Scientist: The target, a histidinol-phosphatase from the Terrabacteria group, presents nonpolar patches, charged side chains and backbone groups that need hydrogen-bond partners. How does one minibinder satisfy all three?

The target is: MKTIEQMKKRYGNKITIKTGLEFGMQMHTIKLYEKLFSQYDLDFVLLSIHQVNDLEFWNQDYQRGKTQKEYNEGYYDEMLQLVKSYKNYSVLAHMDLITRYDNDGVYSFEKIKNKITEILKIVISDGKGIELNTSSRRYGLSDSTPCRDILTLYYNLGGNIITIGSDSHKPEHLEAYIQEGKELLRSIGFTQYCTFEKMKPIFHSL

The 73-residue starting binder is: MSDDDDDEEVISREELAELDEELMEIIRESPVPLAVTLEYRLSNGKWKPFPGITLRDPDKPLTTDELRRVLRR

In silico complex, binder last:
């Protein structure tokens, strides 16, 4: 059975491997995630929302019985409460994930812009960041994740901590998607991006 | 020459593919929603090291019941 520690030893002269966890957090699970966090020596934490009120998005359980407005705004309401309440994270992962599971179509950025602005101001004030996930094309999305409007807003608010991630499992796709992500960030005006070590950002030039 | 970077070690595409498969198996089998950031440089000099590609399983974030079970063990 192979472990991360074995991979670090085997490849340590050729590659740096950092470890983290993705916390698919809800307001009522904060204390449970504080306990989980304490059990590991993490380089980073991805903070994400995959459920609201214990209802998942991928199966439409959360969306059922709600208007598009209700479930989009409820998603960002949970996120706002979480960033106000929980600080042991590095970046918000796939910040607009609800759009991937929105069967009612596009809920425009202008309708959620004020709430996203409030969230991003807290994230920036806390010295945290957001993730650009380069897997949008694999999910049939025409925009980045988060969308370009959110990335531009984050830049304009003075956000400078941004990471690049991918759900890809193939090496030949990983490098292409990362180059595309870097080019997108440059086109908005970013000059740096981040990785994390022991919960602290390390900045790299674009 | 300008490859005085010979002190830097680079990963081959074959090694990267093997590592990716091994890491994805570890991530898939993990009882926790593990994510891994790779910082690497490919061979042949055309590729620069990129810090920071994060690998994860999009289906791994835990439900509340799964989280409670993980914390019990």
């Amino acid at each position: 059975m192979k472990t991360i520690e074995q991979m670090k030893k085997r490849y340590g002269n050729k590659i740096t491997i950092k470890t983290g966890l993705e916390f698919g957090m809800q307001m009522h699970t904060i204390k449970l995630y504080e306990k989980l966090f304490s059990q590991y020596d993490l380089d980073f934490v991805l903070l994400s929302i995959h459920q609201v009120n214990d209802l998942e998005f991928w199966n439409q359980d959360y969306q059922r019985g709600k208007t598009q407005k209700e479930y989009n705004e409820g998603y960002y309401d949970e996120m706002l409460q979480l960033v106000k309440s929980y600080k042991n994270y590095s970046v918000l992962a796939h910040m607009d994930l609800i759009t991937r599971y929105d069967n009612d179509g596009v809920y425009s950025f202008e309708k959620i812009k004020n709430k996203i602005t409030e969230i991003l101001k807290i994230v920036i004030s806390d010295g945290k960041g957001i993730e650009l996930n380069t897997s949008s094309r694999r999910y049939g999305l025409s925009d980045s994740t988060p969308c370009r409007d959110i990335l531009t807003l984050y830049y304009n608010l003075g956000g400078n901590i941004i990471t690049i991630g991918s759900d890809s499992h193939k090496p030949e796709h990983l490098e292409a998607y990362i180059q595309e992500g870097k080019e997108l960030l440059r086109s908005i005006g970013f000059t740096q991006y981040c990785t994390f070590e022991k919960m602290k950002p390390i900045f790299h030039s674009l | 020459m300008s490859d005085d970077d010979d002190d830097e070690e680079v990963i081959s595409r074959e090694e990267l593919a093997e590592l990716d498969e091994e890491l994805m198996e570890i991530i898939r089998e993990s009882p926790v929603p593990l994510a891994v950031t790779l910082e690497y440089r490919l061979s042949n000099g055309k590729w620069k090291p990129f810090p920071g590609i994060t690998l994860r399983d999009p289906d791994k974030p835990l439900t509340t019941d799964e989280l409670r079970r993980v914390l019990r063990r």

Colleague: It pairs its first strand with a target strand and adds contacts from two helices and a long loop. All structures and binding effects here are computed, not measured. Each variant is compared with the baseline, the best design so far.

Scientist: Do D20S, A35N, L55T and P61L together leave binding unchanged?

Colleague: Yes, predicted binding is about the same, so they aren't kept. Binder Asn35 retains the backbone bond to target Gly20, and Leu61 rests on target Glu22 and His50 as proline did. Ser20 trades packing on target His169 for a hydrogen bond, while binder position 55 stays marginal.

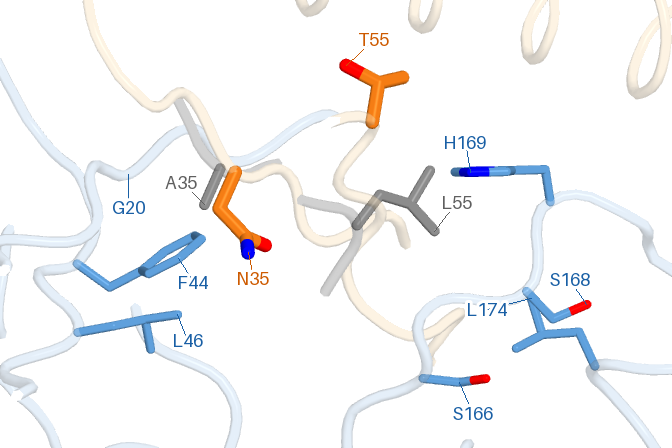
A35N and L55T near target Gly20, Phe44 and His169, with old side chains gray, new ones orange and target residues blue. Throughout, dashed lines are the polar contacts of just the one model drawn; a bond that most other predictions lack is treated as absent in the text.

Scientist: Where does T37E stand against the baseline?

Colleague: Level in the predictions, and not adopted. This strand position keeps its backbone bond to target Lys18. The longer glutamate reaches target Thr195 and Phe196, but binder Glu39 stops packing on Thr195, perhaps cancelling the gain.

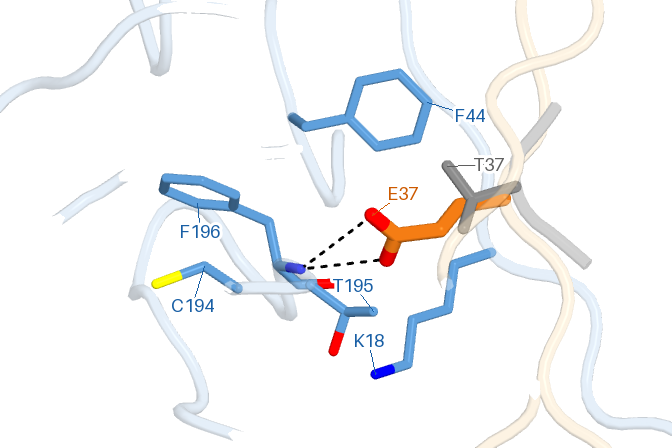
T37E near target Lys18, Phe44, Thr195 and Phe196.

Scientist: How does E9D change affinity?

Colleague: It is expected to change little, so the baseline stays. The shorter loop residue only grazes target Asn13, where glutamate packed, suggesting that contact matters little.

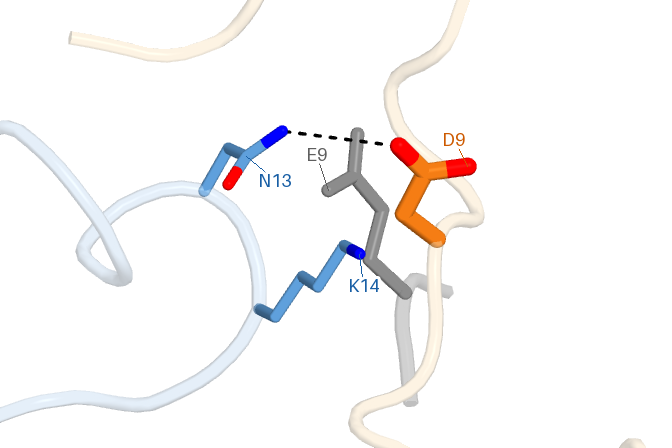
E9D near target Asn13 and Lys14.

Scientist: Do I11E, F50N, T64R and L71Q leave binding unchanged?

Colleague: No, predicted binding falls sharply. Binder position 11 leaves target Tyr11 and Ile15, position 50 nearly leaves target Ile178, and position 71 stops packing on target Leu32 and Leu36. Binder Arg64 swaps two hydrogen bonds for a salt bridge to target Asp54. Making three nonpolar residues polar plausibly outweighs that bridge, though no edit is isolated.

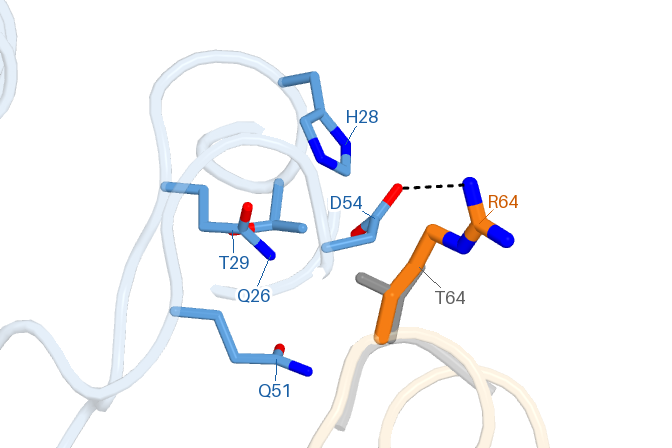
T64R near target Gln26, His28, Thr29 and Asp54.

Scientist: Where does the variant with T37E, E39D, I53A and P61R stand?

Colleague: Ahead in predicted binding, and it becomes the baseline. In the binder's loop, Arg61 keeps target His50, gives up Glu22, and gains packing on Trp58 and a salt bridge to Glu56. Arginine suits such a mix of rings and acid. The smaller Ala53 still touches target Ile178, and both strand edits preserve backbone pairing, with Asp39 still bridging to target Lys18. The credit belongs to the set.

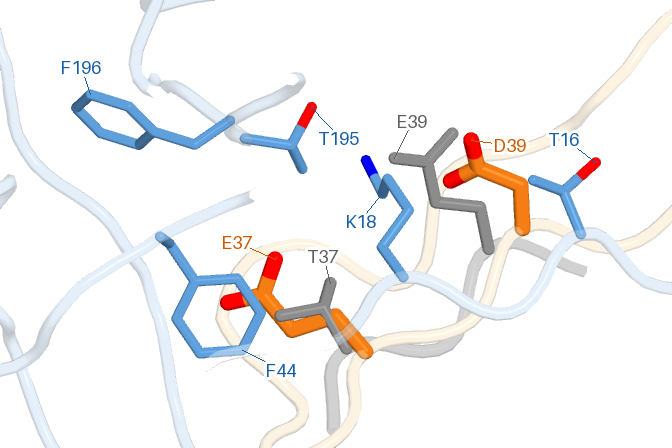
T37E and E39D near target Thr16, Lys18 and Phe44.

Scientist: How do E22A, I26E, E37K and L67H change affinity?

Colleague: They are predicted to lower it greatly. Binder Ala22 forfeits salt bridges to target Lys2 and Arg10, Lys37 puts a positive residue beside target Lys18, and His67 loses target Leu32. Binder Glu26 gains hydrogen bonds to the target's N-terminal backbone, apparently too little compensation. The blame can't be divided.

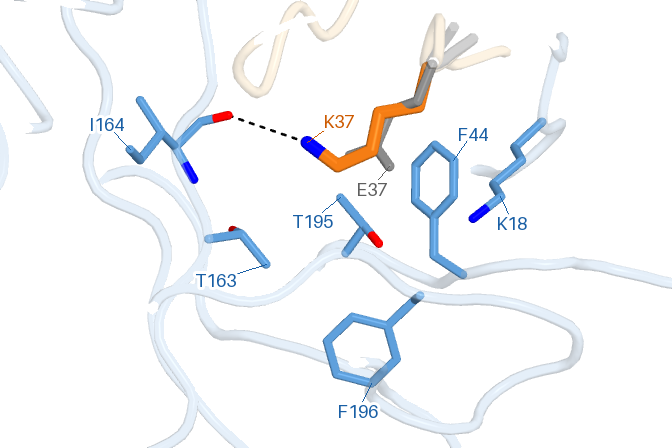
E37K near target Lys18, Phe44 and Thr195.

Scientist: Do D20F, E37T, D39E and P58A leave binding unchanged?

Colleague: Yes, roughly, as modelled, so the baseline stays. Binder Phe20 shifts from target His169 to Pro171 and Leu174, and Ala58 settles against target Asp167. The strand reversions preserve pairing. That hints that I53A or P61R drove the earlier gain, though the accompanying edits could mask a loss.

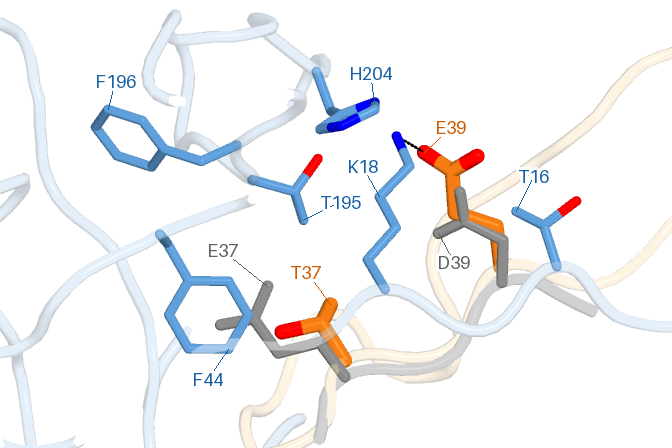
E37T and D39E near target Thr16, Lys18 and Phe44.

Scientist: Where do I11L, L23E, V32D and L71F leave the design?

Colleague: Far behind in predicted binding. The binder has no reliable placement, so new contacts can't explain it. Binder Leu23 lay near target Ile4 and Met7, and Val32 against target Leu21, so acids in nonpolar surroundings are one possible cause.

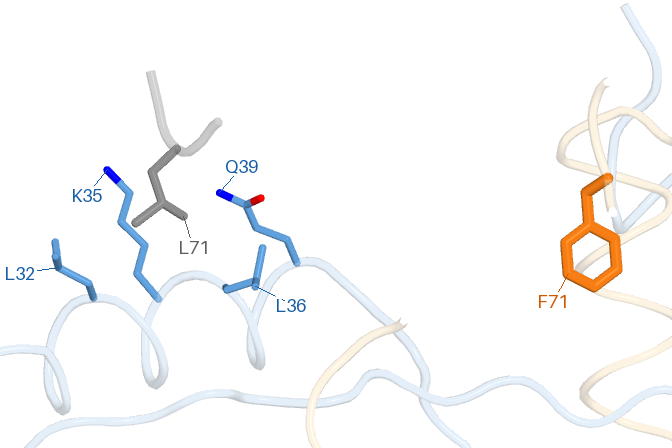
L71F, overlaid on the baseline's pose, near target Leu32, Lys35 and Leu36.

Scientist: How do M24Q, F50Y, L62A and L67K change affinity?

Colleague: They are expected to lower it. Binder Lys67 loses leucine's packing on target Leu32 and Tyr33, Gln24 leaves target His169, and Ala62 loses the backbone bond to target Gln51. Binder Tyr50 gains target Leu174, but the combined losses seem to dominate.

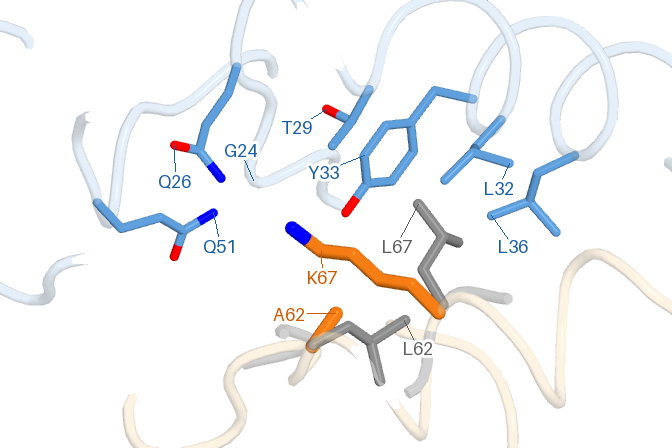
L67K and L62A near target Leu32, Tyr33 and Gln51.

Scientist: Does L38F leave binding unchanged?

Colleague: Yes, computed binding is similar, and leucine stays. On the binder's strand, phenylalanine keeps target Ile17 but loses Ile15, so the extra bulk brings no evident benefit.

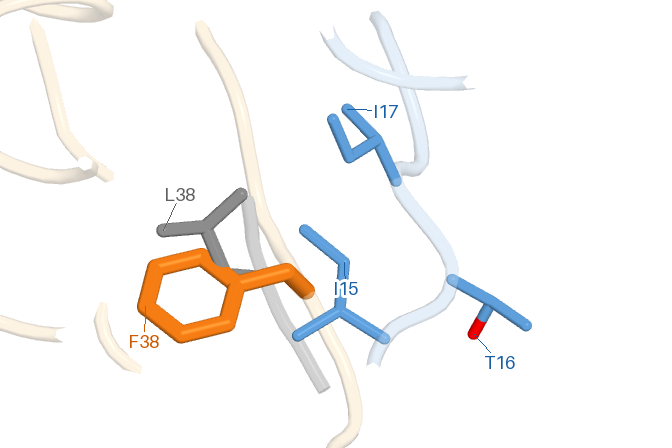
L38F near target Ile15, Thr16 and Ile17.

Scientist: Where does E18K stand?

Colleague: Level in the predictions, and not kept. Reversing this charge on the binder's first helix removes a salt bridge to target Arg10, which appears dispensable, perhaps because binder Glu22 also pairs with that arginine.

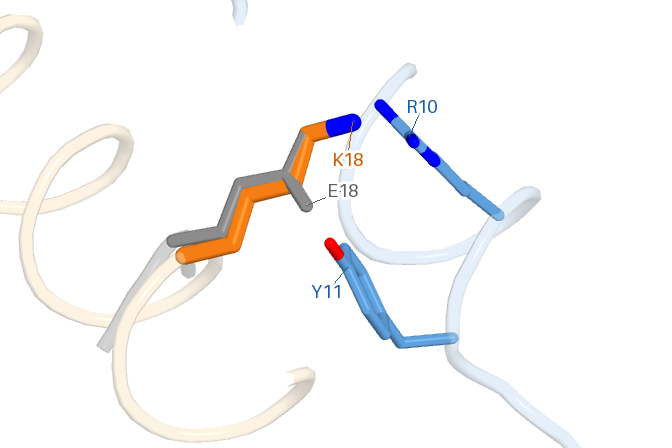
E18K near target Arg10 and Tyr11.

Scientist: How does A35T change affinity?

Colleague: Hardly at all, by prediction, so alanine stays. Threonine keeps the backbone pairing with target Gly20 and the contact with Phe44. Its extra hydrogen bond to Gly20 may only repay the cost of taking a hydroxyl out of water.

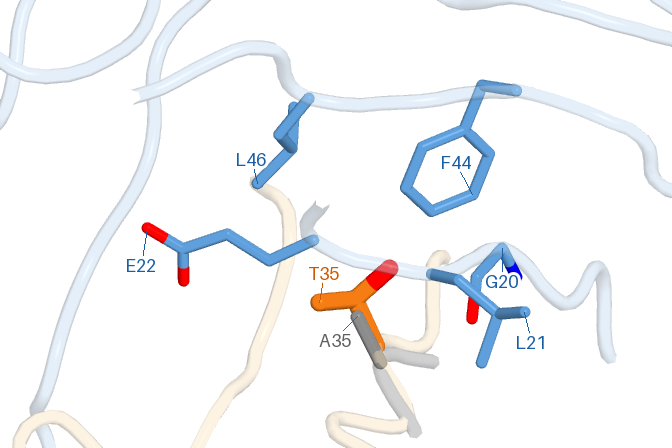
A35T near target Gly20 and Phe44.

Scientist: Does L62Q leave binding unchanged?

Colleague: Yes, modelled binding is about equal, and the baseline stays. Glutamine keeps the bond to target Gln51 and adds hydrogen bonds to target Glu22, Gly24 and Tyr33. Meanwhile binder Arg61 comes off target His50 and Trp58, a possible offset.

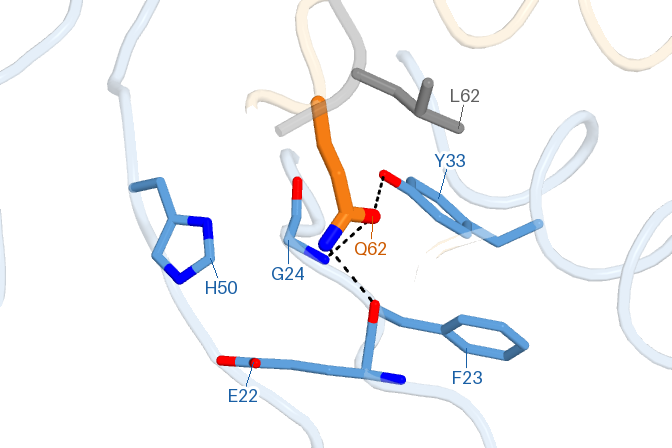
L62Q near target Glu22, Gly24, Tyr33 and His50.

Scientist: Where does L67F stand?

Colleague: Behind the baseline in predicted binding. On the binder's second helix, the ring keeps target Leu32 and Tyr33 and adds Leu36, but binder Thr64 loses target Thr29. The bulk may unseat the helix, though the contacts don't establish that.

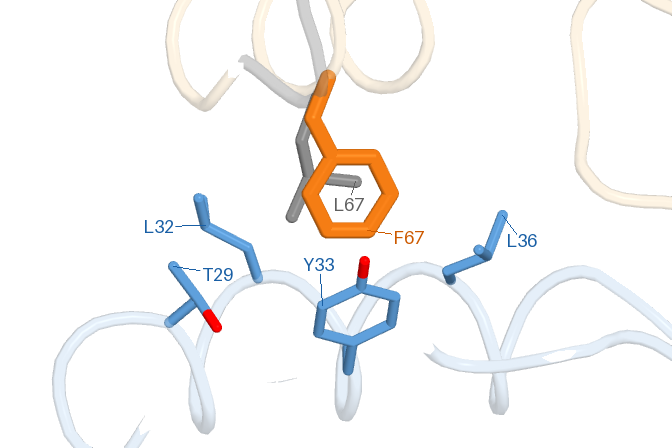
L67F near target Thr29, Leu32, Tyr33 and Leu36.

Scientist: How does L23M change affinity?

Colleague: Predicted affinity holds steady, so it isn't adopted. Leucine only brushed target Ile4 and Met7, whereas flexible methionine lies against both and reaches target Ile17. Fuller packing brings no clear reward here.

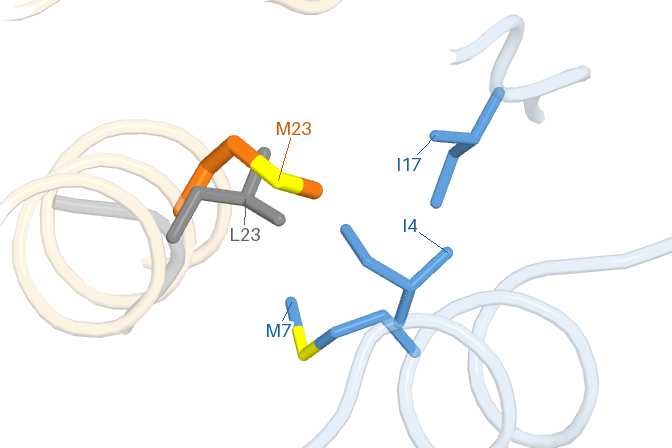
L23M near target Ile4, Met7 and Ile17.

Scientist: Does Y40V leave binding unchanged?

Colleague: No, predicted binding goes up, and this becomes the baseline. Tyrosine packed against target Ile15, while valine only skims target Lys14 and Ile15, so contacts don't explain the gain. Valine's preference for strand geometry might help.

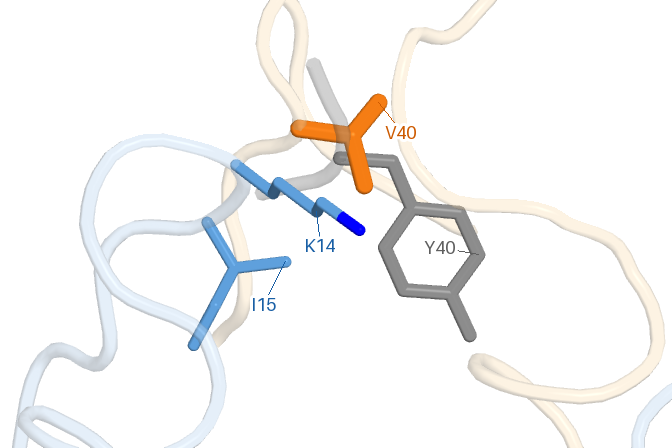
Y40V near target Lys14 and Ile15.

Scientist: Where does R68G stand?

Colleague: Level with the new baseline, as computed, and not kept. Glycine removes a contact between the binder's second helix and target Leu32. Binder Arg61 also exchanges target Glu56 and Trp58 for a hydrogen bond to Tyr101, suggesting its salt bridge isn't essential.

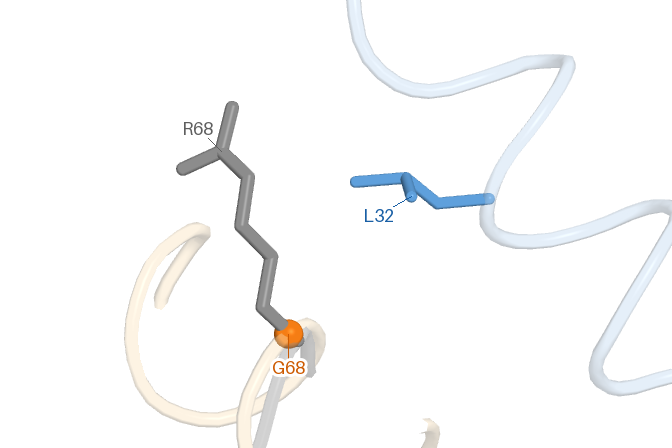
R68G near target Leu32.

Scientist: Which design is best overall?

Colleague: The one carrying T37E, E39D, Y40V, I53A and P61R. It is predicted to bind better than the start, with a confidently modelled interface.

Its sequence is: MSDDDDDEEVISREELAELDEELMEIIRESPVPLAVELDVRLSNGKWKPFPGATLRDPDKRLTTDELRRVLRR

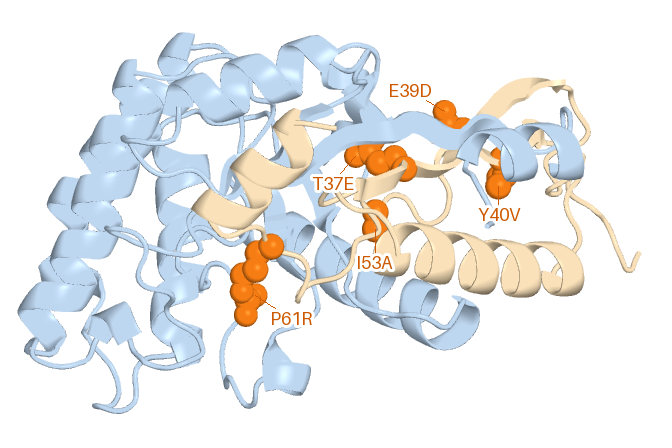
The final complex, with the target pale blue, the binder pale orange and side chains that differ from the start as orange spheres.

Scientist: What does this target want from a binder?

Colleague: The predictions favor a strand whose positions 35, 37 and 39 pair through the backbone with target Gly20, Lys18 and Thr16. Several side chains fit: alanine, threonine or asparagine at 35, threonine or glutamate at 37, and either acid at 39. Valine beats tyrosine at binder position 40, while Ala53 and Arg61 are supported only as part of a set.

Around that strand, the favored designs keep binder Ile11 against target Tyr11 and Ile15, binder positions 23 and 32 nonpolar, and binder Leu67 and Leu71 on the target helix around Leu32. They also keep binder Glu22 paired with target Lys2 and Arg10, and binder Thr64 bonded to target Gln26 and Asp54.

The predictions argue against phenylalanine at binder position 67 and, from combined edits only, against making those nonpolar positions polar or charged. Extra contacts alone are a poor guide, since several variants add them with no predicted gain.